Mutating a nanobody against a Fictibacillus DUF2538 family protein

The nanobody covers a helix near the N-terminus of its target, a DUF2538 family protein from an unclassified Fictibacillus, along with the adjoining loop and a neighbouring stretch of the fold. This surface mixes charged, polar and hydrophobic side chains.

Target sequence: MYFTNKSHYENYELLMSKYDEGVQYEASIYIAAVPEIFNAIDLSKLDSSSPLFALTSWNDVEEKHEFTAAQLTGATRRMCELGLSLYNGYSANLDEILSSVIDEKMVRVLFQAMKIRTVNFRYETV

Starting nanobody: QVQLQESGGGLVQAGGSLRLSCAASGTTFNILYSGWYRQAPGKEREFVATILESGRTDYADSVKGRFTISRDNAKNTVYLQMNSLKPEDTAVYYCAVVRYSGYRKRYWGQGTQVTVSS

This is the structural model for those sequences.
Amino acid sequence: MYFTNKSHYENYELLMSKYDEGVQYEASIYIAAVPEIFNAIDLSKLDSSSPLFALTSWNDVEEKHEFTAAQLTGATRRMCELGLSLYNGYSANLDEILSSVIDEKMVRVLFQAMKIRTVNFRYETV
Amino acid sequence: QVQLQESGGGLVQAGGSLRLSCAASGTTFNILYSGWYRQAPGKEREFVATILESGRTDYADSVKGRFTISRDNAKNTVYLQMNSLKPEDTAVYYCAVVRYSGYRKRYWGQGTQVTVSS
């Protein structure tokens, strides 16, 4: 499995230890563990859903979660949108994501997250 | 296969202490992390504490500063030292480990009851 560095790997294992098993959790956690994203998460706000929700606030008018955490960039916001889409079908625009996320390491992260989510990919279960 | 056995639960007065143990047997190498989780009646199981292979630890906010996770690799045992116990800590406590053998697999203990009376 691809990791950008040791911090990405350790963040991944830490978050995995806190949540239920499943490809939906693992795919979104893999993105949340990216250091630039993970460092924006207030761990005290985690709940039983994806850790990516801690980067959101509820928009009453649009009736949806939005990624409003100030530490996110345009690229990292698009990565988070993909991660939450892989988790529960959060609406995300694939063209906008692939146009905004141009760094090779981050592109590898996106493809790895999608590989994790696939039902044909071997995944450990309880 | 990994088998986990929790021990050290029981009835304790508020403000007291307990030390939980989780002894692992079977194939115990390549453990990526170990953790403690708890479930109160009518509630979902919640995260309490974790220790990674690297030794890095983390805790739920509700137990931070009161609980300490540790590991004795020679005994294949993970501990949870619980100090300053509160009635809200009353739950069944489970340990779990995740082992890698070409894929990740989580193993659970059967749980140990902790009851904190006022």
């Amino acid at each position: 499995m691809y990791f950008t560095n040791k911090s990405h790997y350790e963040n991944y294992e830490l978050l995995m230890s806190k949540y239920d098993e499943g490809v939906q959790y693992e795919a979104s956690i893999y993105i949340a563990a990216v250091p630039e994203i993970f460092n924006a998460i207030d761990l005290s706000k985690l709940d039983s859903s994806s850790p990516l929700f801690a980067l959101t606030s509820w928009n009453d008018v649009e009736e949806k979660h939005e990624f409003t955490a100030a530490q996110l960039t345009g690229a990292t916001r698009r990565m988070c949108e993909l991660g939450l889409s892989l988790y529960n079908g959060y609406s995300a625009n694939l063209d906008e994501i692939l146009s905004s996320v141009i760094d090779e390491k981050m592109v590898r992260v996106l493809f790895q997250a999608m590989k994790i989510r696939t039902v044909n990919f071997r995944y450990e279960t309880v | 296969q990994v088998q986990l056995q929790e021990s050290g639960g029981g009835l304790v007065q508020a403000g007291g202490s307990l030390r939980l143990s989780c002894a692992a047997s079977g194939t115990t190498f390549n453990i990526l992390y170990s953790g403690w989780y708890r479930q109160a009646p009518g509630k979902e199981r919640e995260f309490v504490a974790t220790i990674l292979e690297s030794g890095r630890t983390d805790y739920a906010d509700s137990v931070k500063g009161r609980f300490t996770i540790s590991r004795d690799n020679a005994k294949n045992t993970v501990y949870l030292q619980m100090n300053s116990l509160k009635p809200e800590d009353t739950a069944v406590y489970y340990c779990a480990v995740v082992r890698y053998s070409g894929y990740r697999k989580r193993y659970w203990g059967q749980g140990t009851q902790v009851t904190v009376s006022s």

All structures and binding outcomes here are computed, not measured. Numbering runs sequentially along each chain and follows no antibody scheme. Each step mutates the template, the best design so far, and is compared with it.

At the start, binder Y33 in CDR1 lies against target E13, M16 and S17. In CDR2, binder T50 and S54 hydrogen bond to target S17 and E10 respectively, and binder D58 pairs with target K18. In CDR3, binder R104 and R106 form salt bridges with target E13 and E21.

Step 1 is T to L at position 50, in CDR2, and the predicted effect is negative. Threonine rests against target S17 and hydrogen bonds to it, whereas the leucine variant cannot be placed reliably. Leucine is larger and has no hydroxyl, so it may fit poorly this close to the helix.

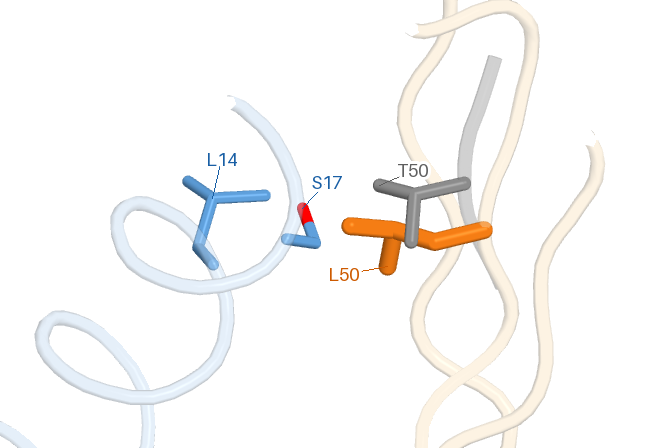
T to L at position 50 beside target L14 and S17, with the old side chain in gray, the new one in orange and target residues in blue. In every panel, a dashed line is a polar contact in that particular model; the discussion ignores those that don't recur across predictions.

Step 2, Y to G at position 103 in CDR3, leaves predicted binding about the same. Neither residue holds a lasting contact with the target, although binder R106 loses its hydrogen bond to the backbone of target M16. The ring appears dispensable, but the template stays as it is.

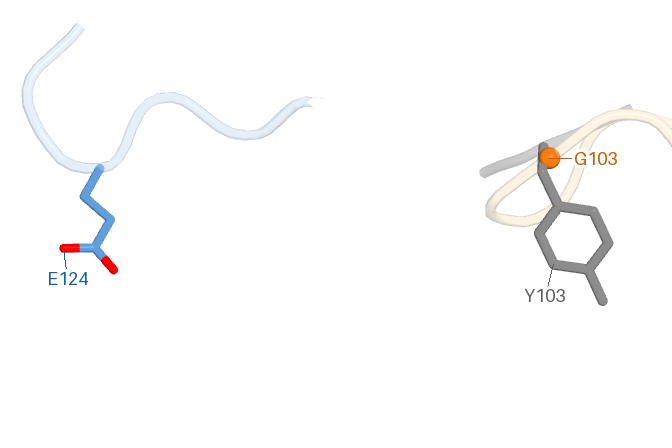
Y to G at position 103, with target E124.

Step 3 tries Y to D at position 103, which underperforms in silico. The complex becomes uncertain, and tyrosine has no stable contact whose loss would explain this. Since glycine is tolerated, the added negative charge may be at fault on a target surface that is already acidic.

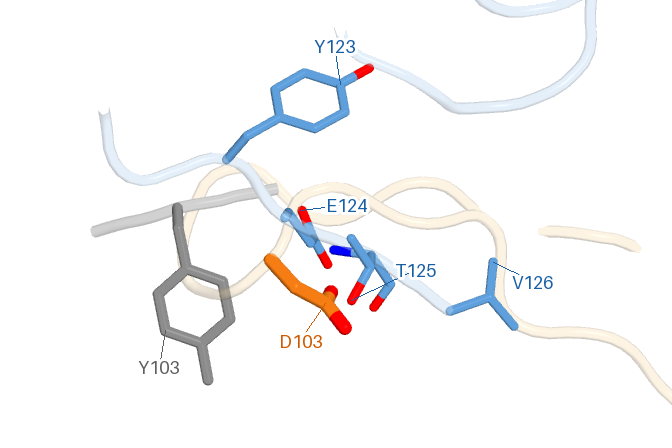
Y to D at position 103, overlaid on the template pose near target Y123, E124, T125 and V126.

Step 4 combines Y to H at position 33, V to Y at position 98 and R to G at position 104, and the variant is predicted to bind more weakly. No dependable pose emerges. In the template, binder Y33 covers target E13, M16 and S17, binder R104 touches target Y12 and pairs with E13, and binder V98 in CDR3 has no regular partner. Lost contacts or added bulk could be responsible, and the mutations cannot be judged separately.

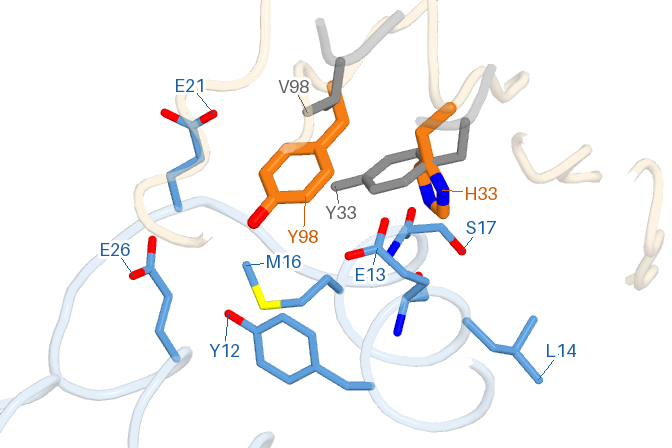
Y to H at position 33 and V to Y at position 98, near target Y12, E13, M16 and S17.

Step 5 is D to W at position 58, in CDR2, and the predicted effect is strongly positive. Aspartate touches target L14 and forms a salt bridge with K18. Tryptophan gives up that bridge and spreads across target L14, L15, K18, L43 and L46. The leucines and the aliphatic stem of the lysine offer a hydrophobic patch, and burying it under an indole is probably worth more than the charge pair. The pose shifts, bringing binder L52 against target E10. Binder T50 loses its hydrogen bond to target S17, and binder R106 stops bonding to the backbone of target M16 and leaning on E21. This variant becomes the template.

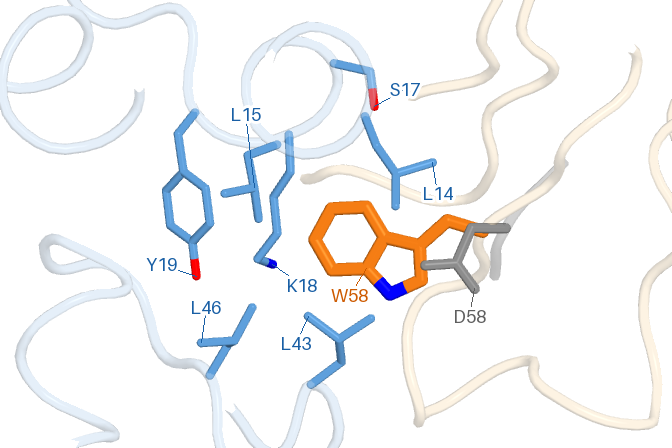
D to W at position 58, among target L14, L15, K18, L43 and L46.

Step 6, S to G at position 54 in CDR2, is predicted to bind much more weakly. Serine hydrogen bonds to target E10, and the glycine variant has no well-defined placement. The missing hydroxyl is a likely cause, though glycine may also loosen the loop.

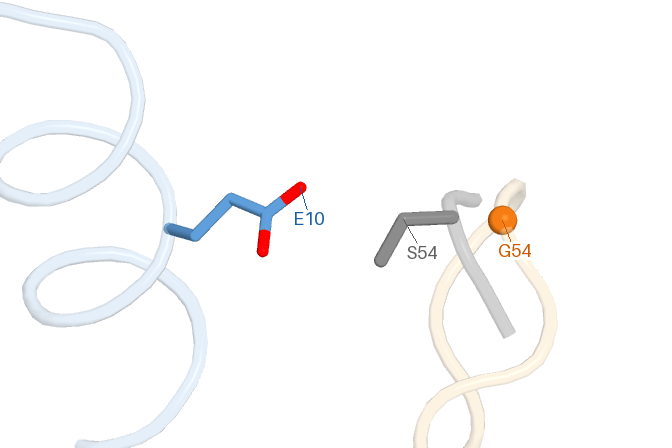
S to G at position 54, overlaid on the template pose beside target E10.

Step 7 brings together N to S at position 30, Y to G at position 33 and W to F at position 58, and it underperforms in silico. Position 30 in CDR1 stays out of contact, glycine loses the tyrosine's hold on target E13 and S17, and phenylalanine reaches only target L14. In the shifted pose, binder Y100 picks up target M1, F3 and E13, while binder T50 leaves target S17 and binder R56 loses a hydrogen bond to target N11. Reduced cover of the leucine patch plausibly contributes, but its share is not isolated.

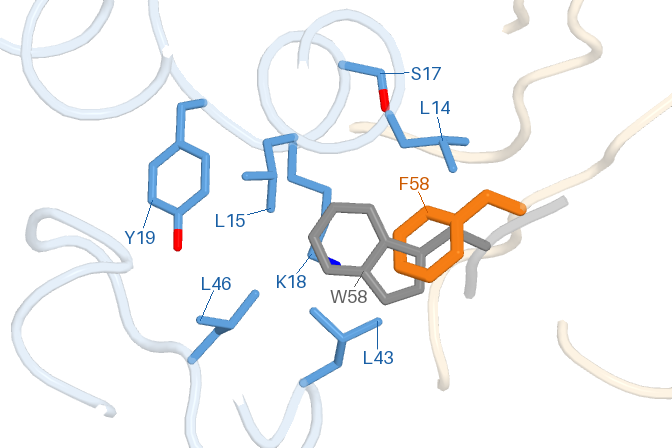
W to F at position 58, with target L14, L15, K18, L43 and L46.

Step 8 makes R to H at position 56, in CDR2, with a large negative predicted effect. Arginine hydrogen bonds to target N11 and lies along L14, while the histidine variant yields no trustworthy complex. The shorter ring probably cannot supply both the polar reach and the aliphatic contact.

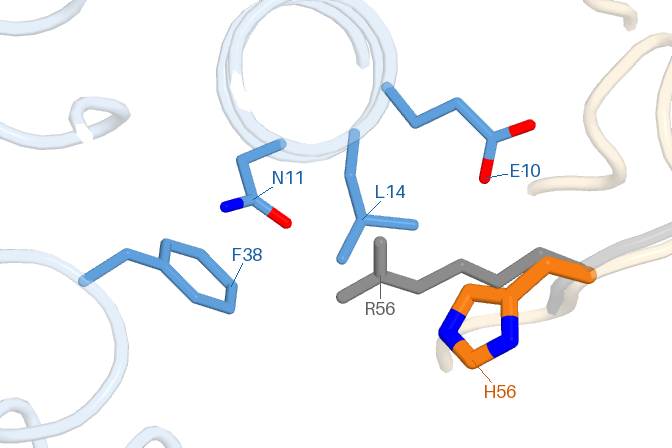
R to H at position 56, placed on the template pose near target E10, N11, L14 and F38.

In step 9, L to F at position 52 in CDR2 underperforms by a wide margin in silico. Leucine nestles among target E10, E13 and L14, and with phenylalanine the binding geometry is unresolved. A broad, rigid ring may be too much for this spot on the helix.

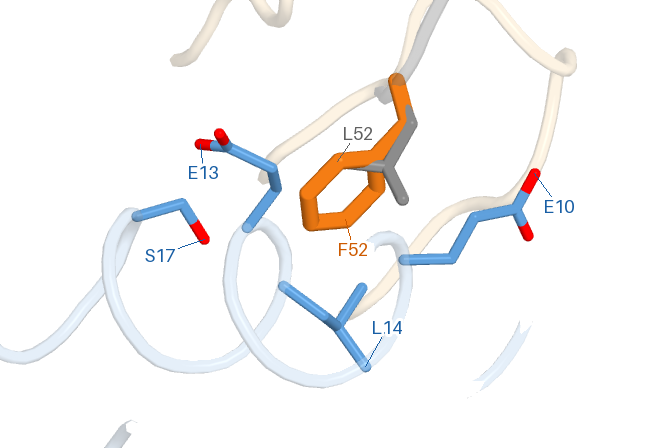
L to F at position 52, superposed on the template pose with target E10, E13, L14 and S17.

Step 10 combines W to R at position 58, R to G at position 104 and R to Y at position 106, and predicted binding is far weaker. The nanobody adopts a different pose, without the tryptophan on the leucine patch or the template's salt bridges from binder R104 to target E13 and binder R106 to target D20. The new arginine only grazes target K18, Y19, L46, D47 and S48. The glycine makes a backbone hydrogen bond with target N88, and the tyrosine meets target D47, S49, F53 and H65. These contacts apparently fail to compensate, though no single mutation can be blamed.

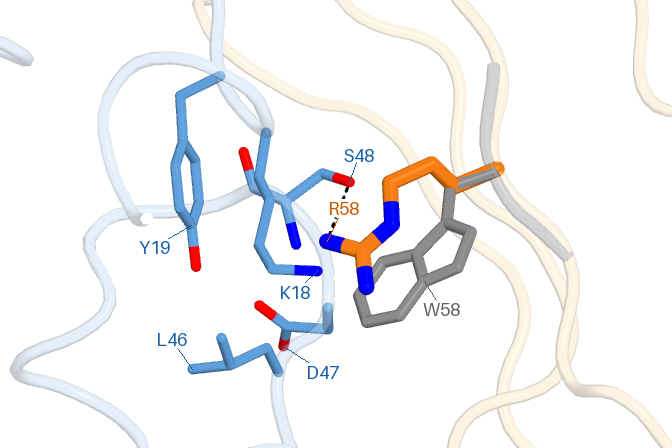
W to R at position 58, with the earlier binder laid onto the new pose near target K18, Y19, L46, D47 and S48.

Step 11 is L to I at position 52, and the predicted effect is negative. Isoleucine touches the same target residues, E10, E13 and L14, and binder T50 even regains its hydrogen bond to target S17, so the contacts do not explain the decline. Taken with the phenylalanine result, it suggests that leucine's exact shape matters.

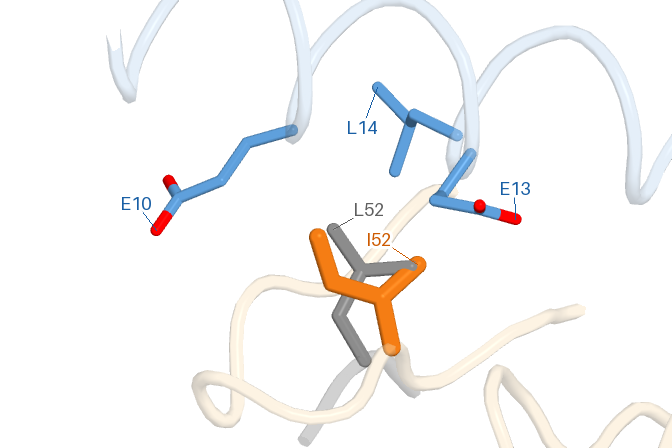
L to I at position 52, beside target E10, E13 and L14.

With W to Y at position 58, step 12 is predicted to bind far more weakly. Tryptophan spans target L14, L15, K18, L43 and L46, but the tyrosine variant settles into no reliable arrangement. A smaller ring with a polar tip seems unable to stand in for the indole, consistent with the short reach of phenylalanine in step 7.

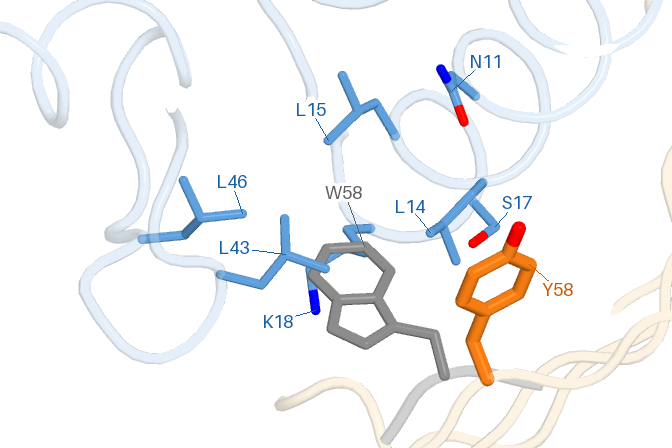
W to Y at position 58, near target N11, L14, L15, K18, L43 and L46.

Step 13 joins Y to S at position 33, V to A at position 98 and Y to G at position 103, and it outperforms the template in silico. Where binder Y33 rests on target E13 and S17, serine touches E13 and hydrogen bonds to it. Alanine brushes target E13, where valine has no lasting contact, and position 103 remains unengaged. Binder R104 also gains contact with target M16, and binder R106 bonds to the backbone of target S17. Smaller side chains may let the loops sit closer to the helix, but the credit belongs to the set. All three mutations enter the template.

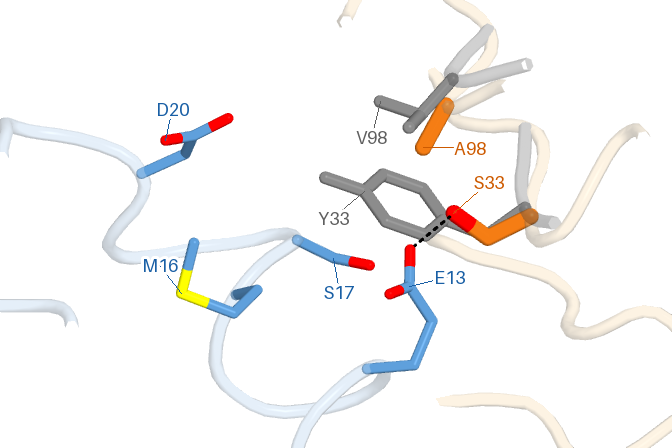
Y to S at position 33 and V to A at position 98, with target E13, M16, S17 and D20.

Step 14, R to V at position 99 in CDR3, is predicted to bind more tightly. Neither side chain engages the target consistently, so the contacts offer no explanation. An indirect effect on loop shape is possible. The valine is carried forward.

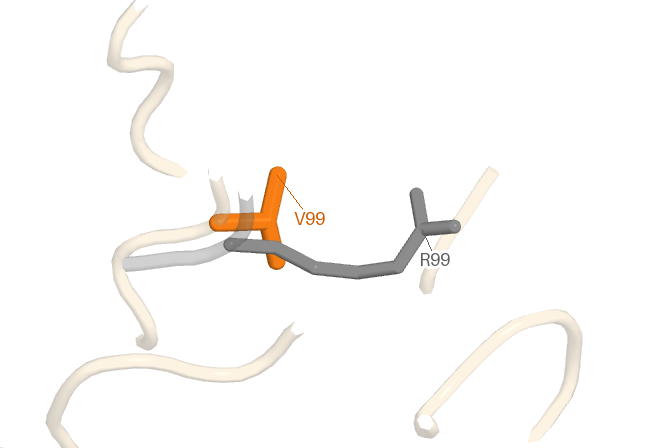
R to V at position 99, with no target residue near enough to draw.

Step 15 is R to W at position 106, in CDR3, and the predicted effect is strongly negative. Arginine forms a salt bridge with target D20. Tryptophan touches target S17 and D20 and hydrogen bonds to the latter, but it has no charge, and binder S33 loses its hold on target E13. Both losses probably matter, and the template keeps its arginine.

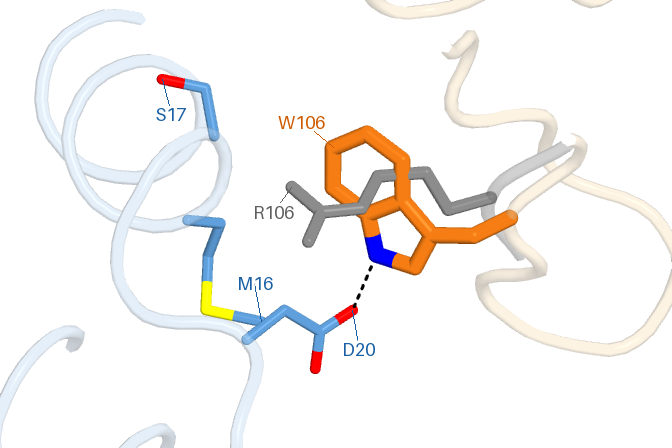
R to W at position 106, beside target M16, S17 and D20.

The best design overall comes from step 14. It carries Y to S at position 33, D to W at position 58, V to A at position 98, R to V at position 99 and Y to G at position 103. Its interface is modelled with confidence, and it is predicted to bind far more tightly than the starting nanobody.

Final sequence: QVQLQESGGGLVQAGGSLRLSCAASGTTFNILSSGWYRQAPGKEREFVATILESGRTWYADSVKGRFTISRDNAKNTVYLQMNSLKPEDTAVYYCAVAVYSGGRKRYWGQGTQVTVSS

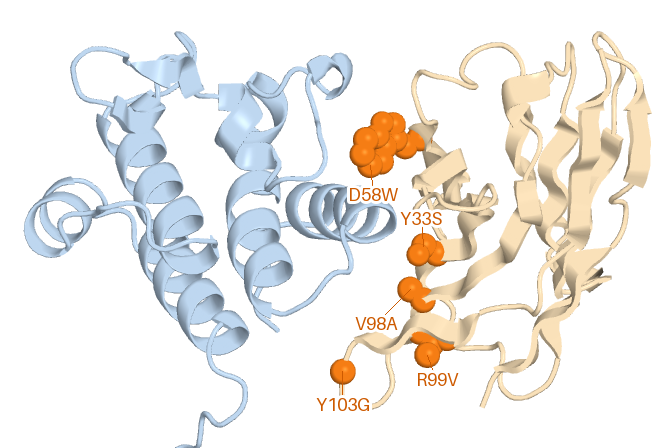
The whole final complex, with the target in pale blue, the binder in pale orange and side chains that differ from the start as orange spheres.

Against this target, the predictions favor tryptophan at binder position 58, covering target L14, L15, K18, L43 and L46. Elsewhere in CDR2 they favor a compact threonine at 50 against target S17, leucine at 52 among target E10, E13 and L14, a serine hydroxyl at 54 for target E10, and a long arginine at 56 reaching target E10, N11 and L14. Target E13 and D20 are met by binder arginines at 104 and 106, although only 106 is tested alone. Small residues at binder positions 33, 98 and 103 are favored as a group, as is valine at 99. The predictions argue against smaller rings or charged residues at 58, even conservative swaps at 52, leucine at 50, aspartate at 103, and removing the hydroxyl or positive charges that face the target's acidic residues.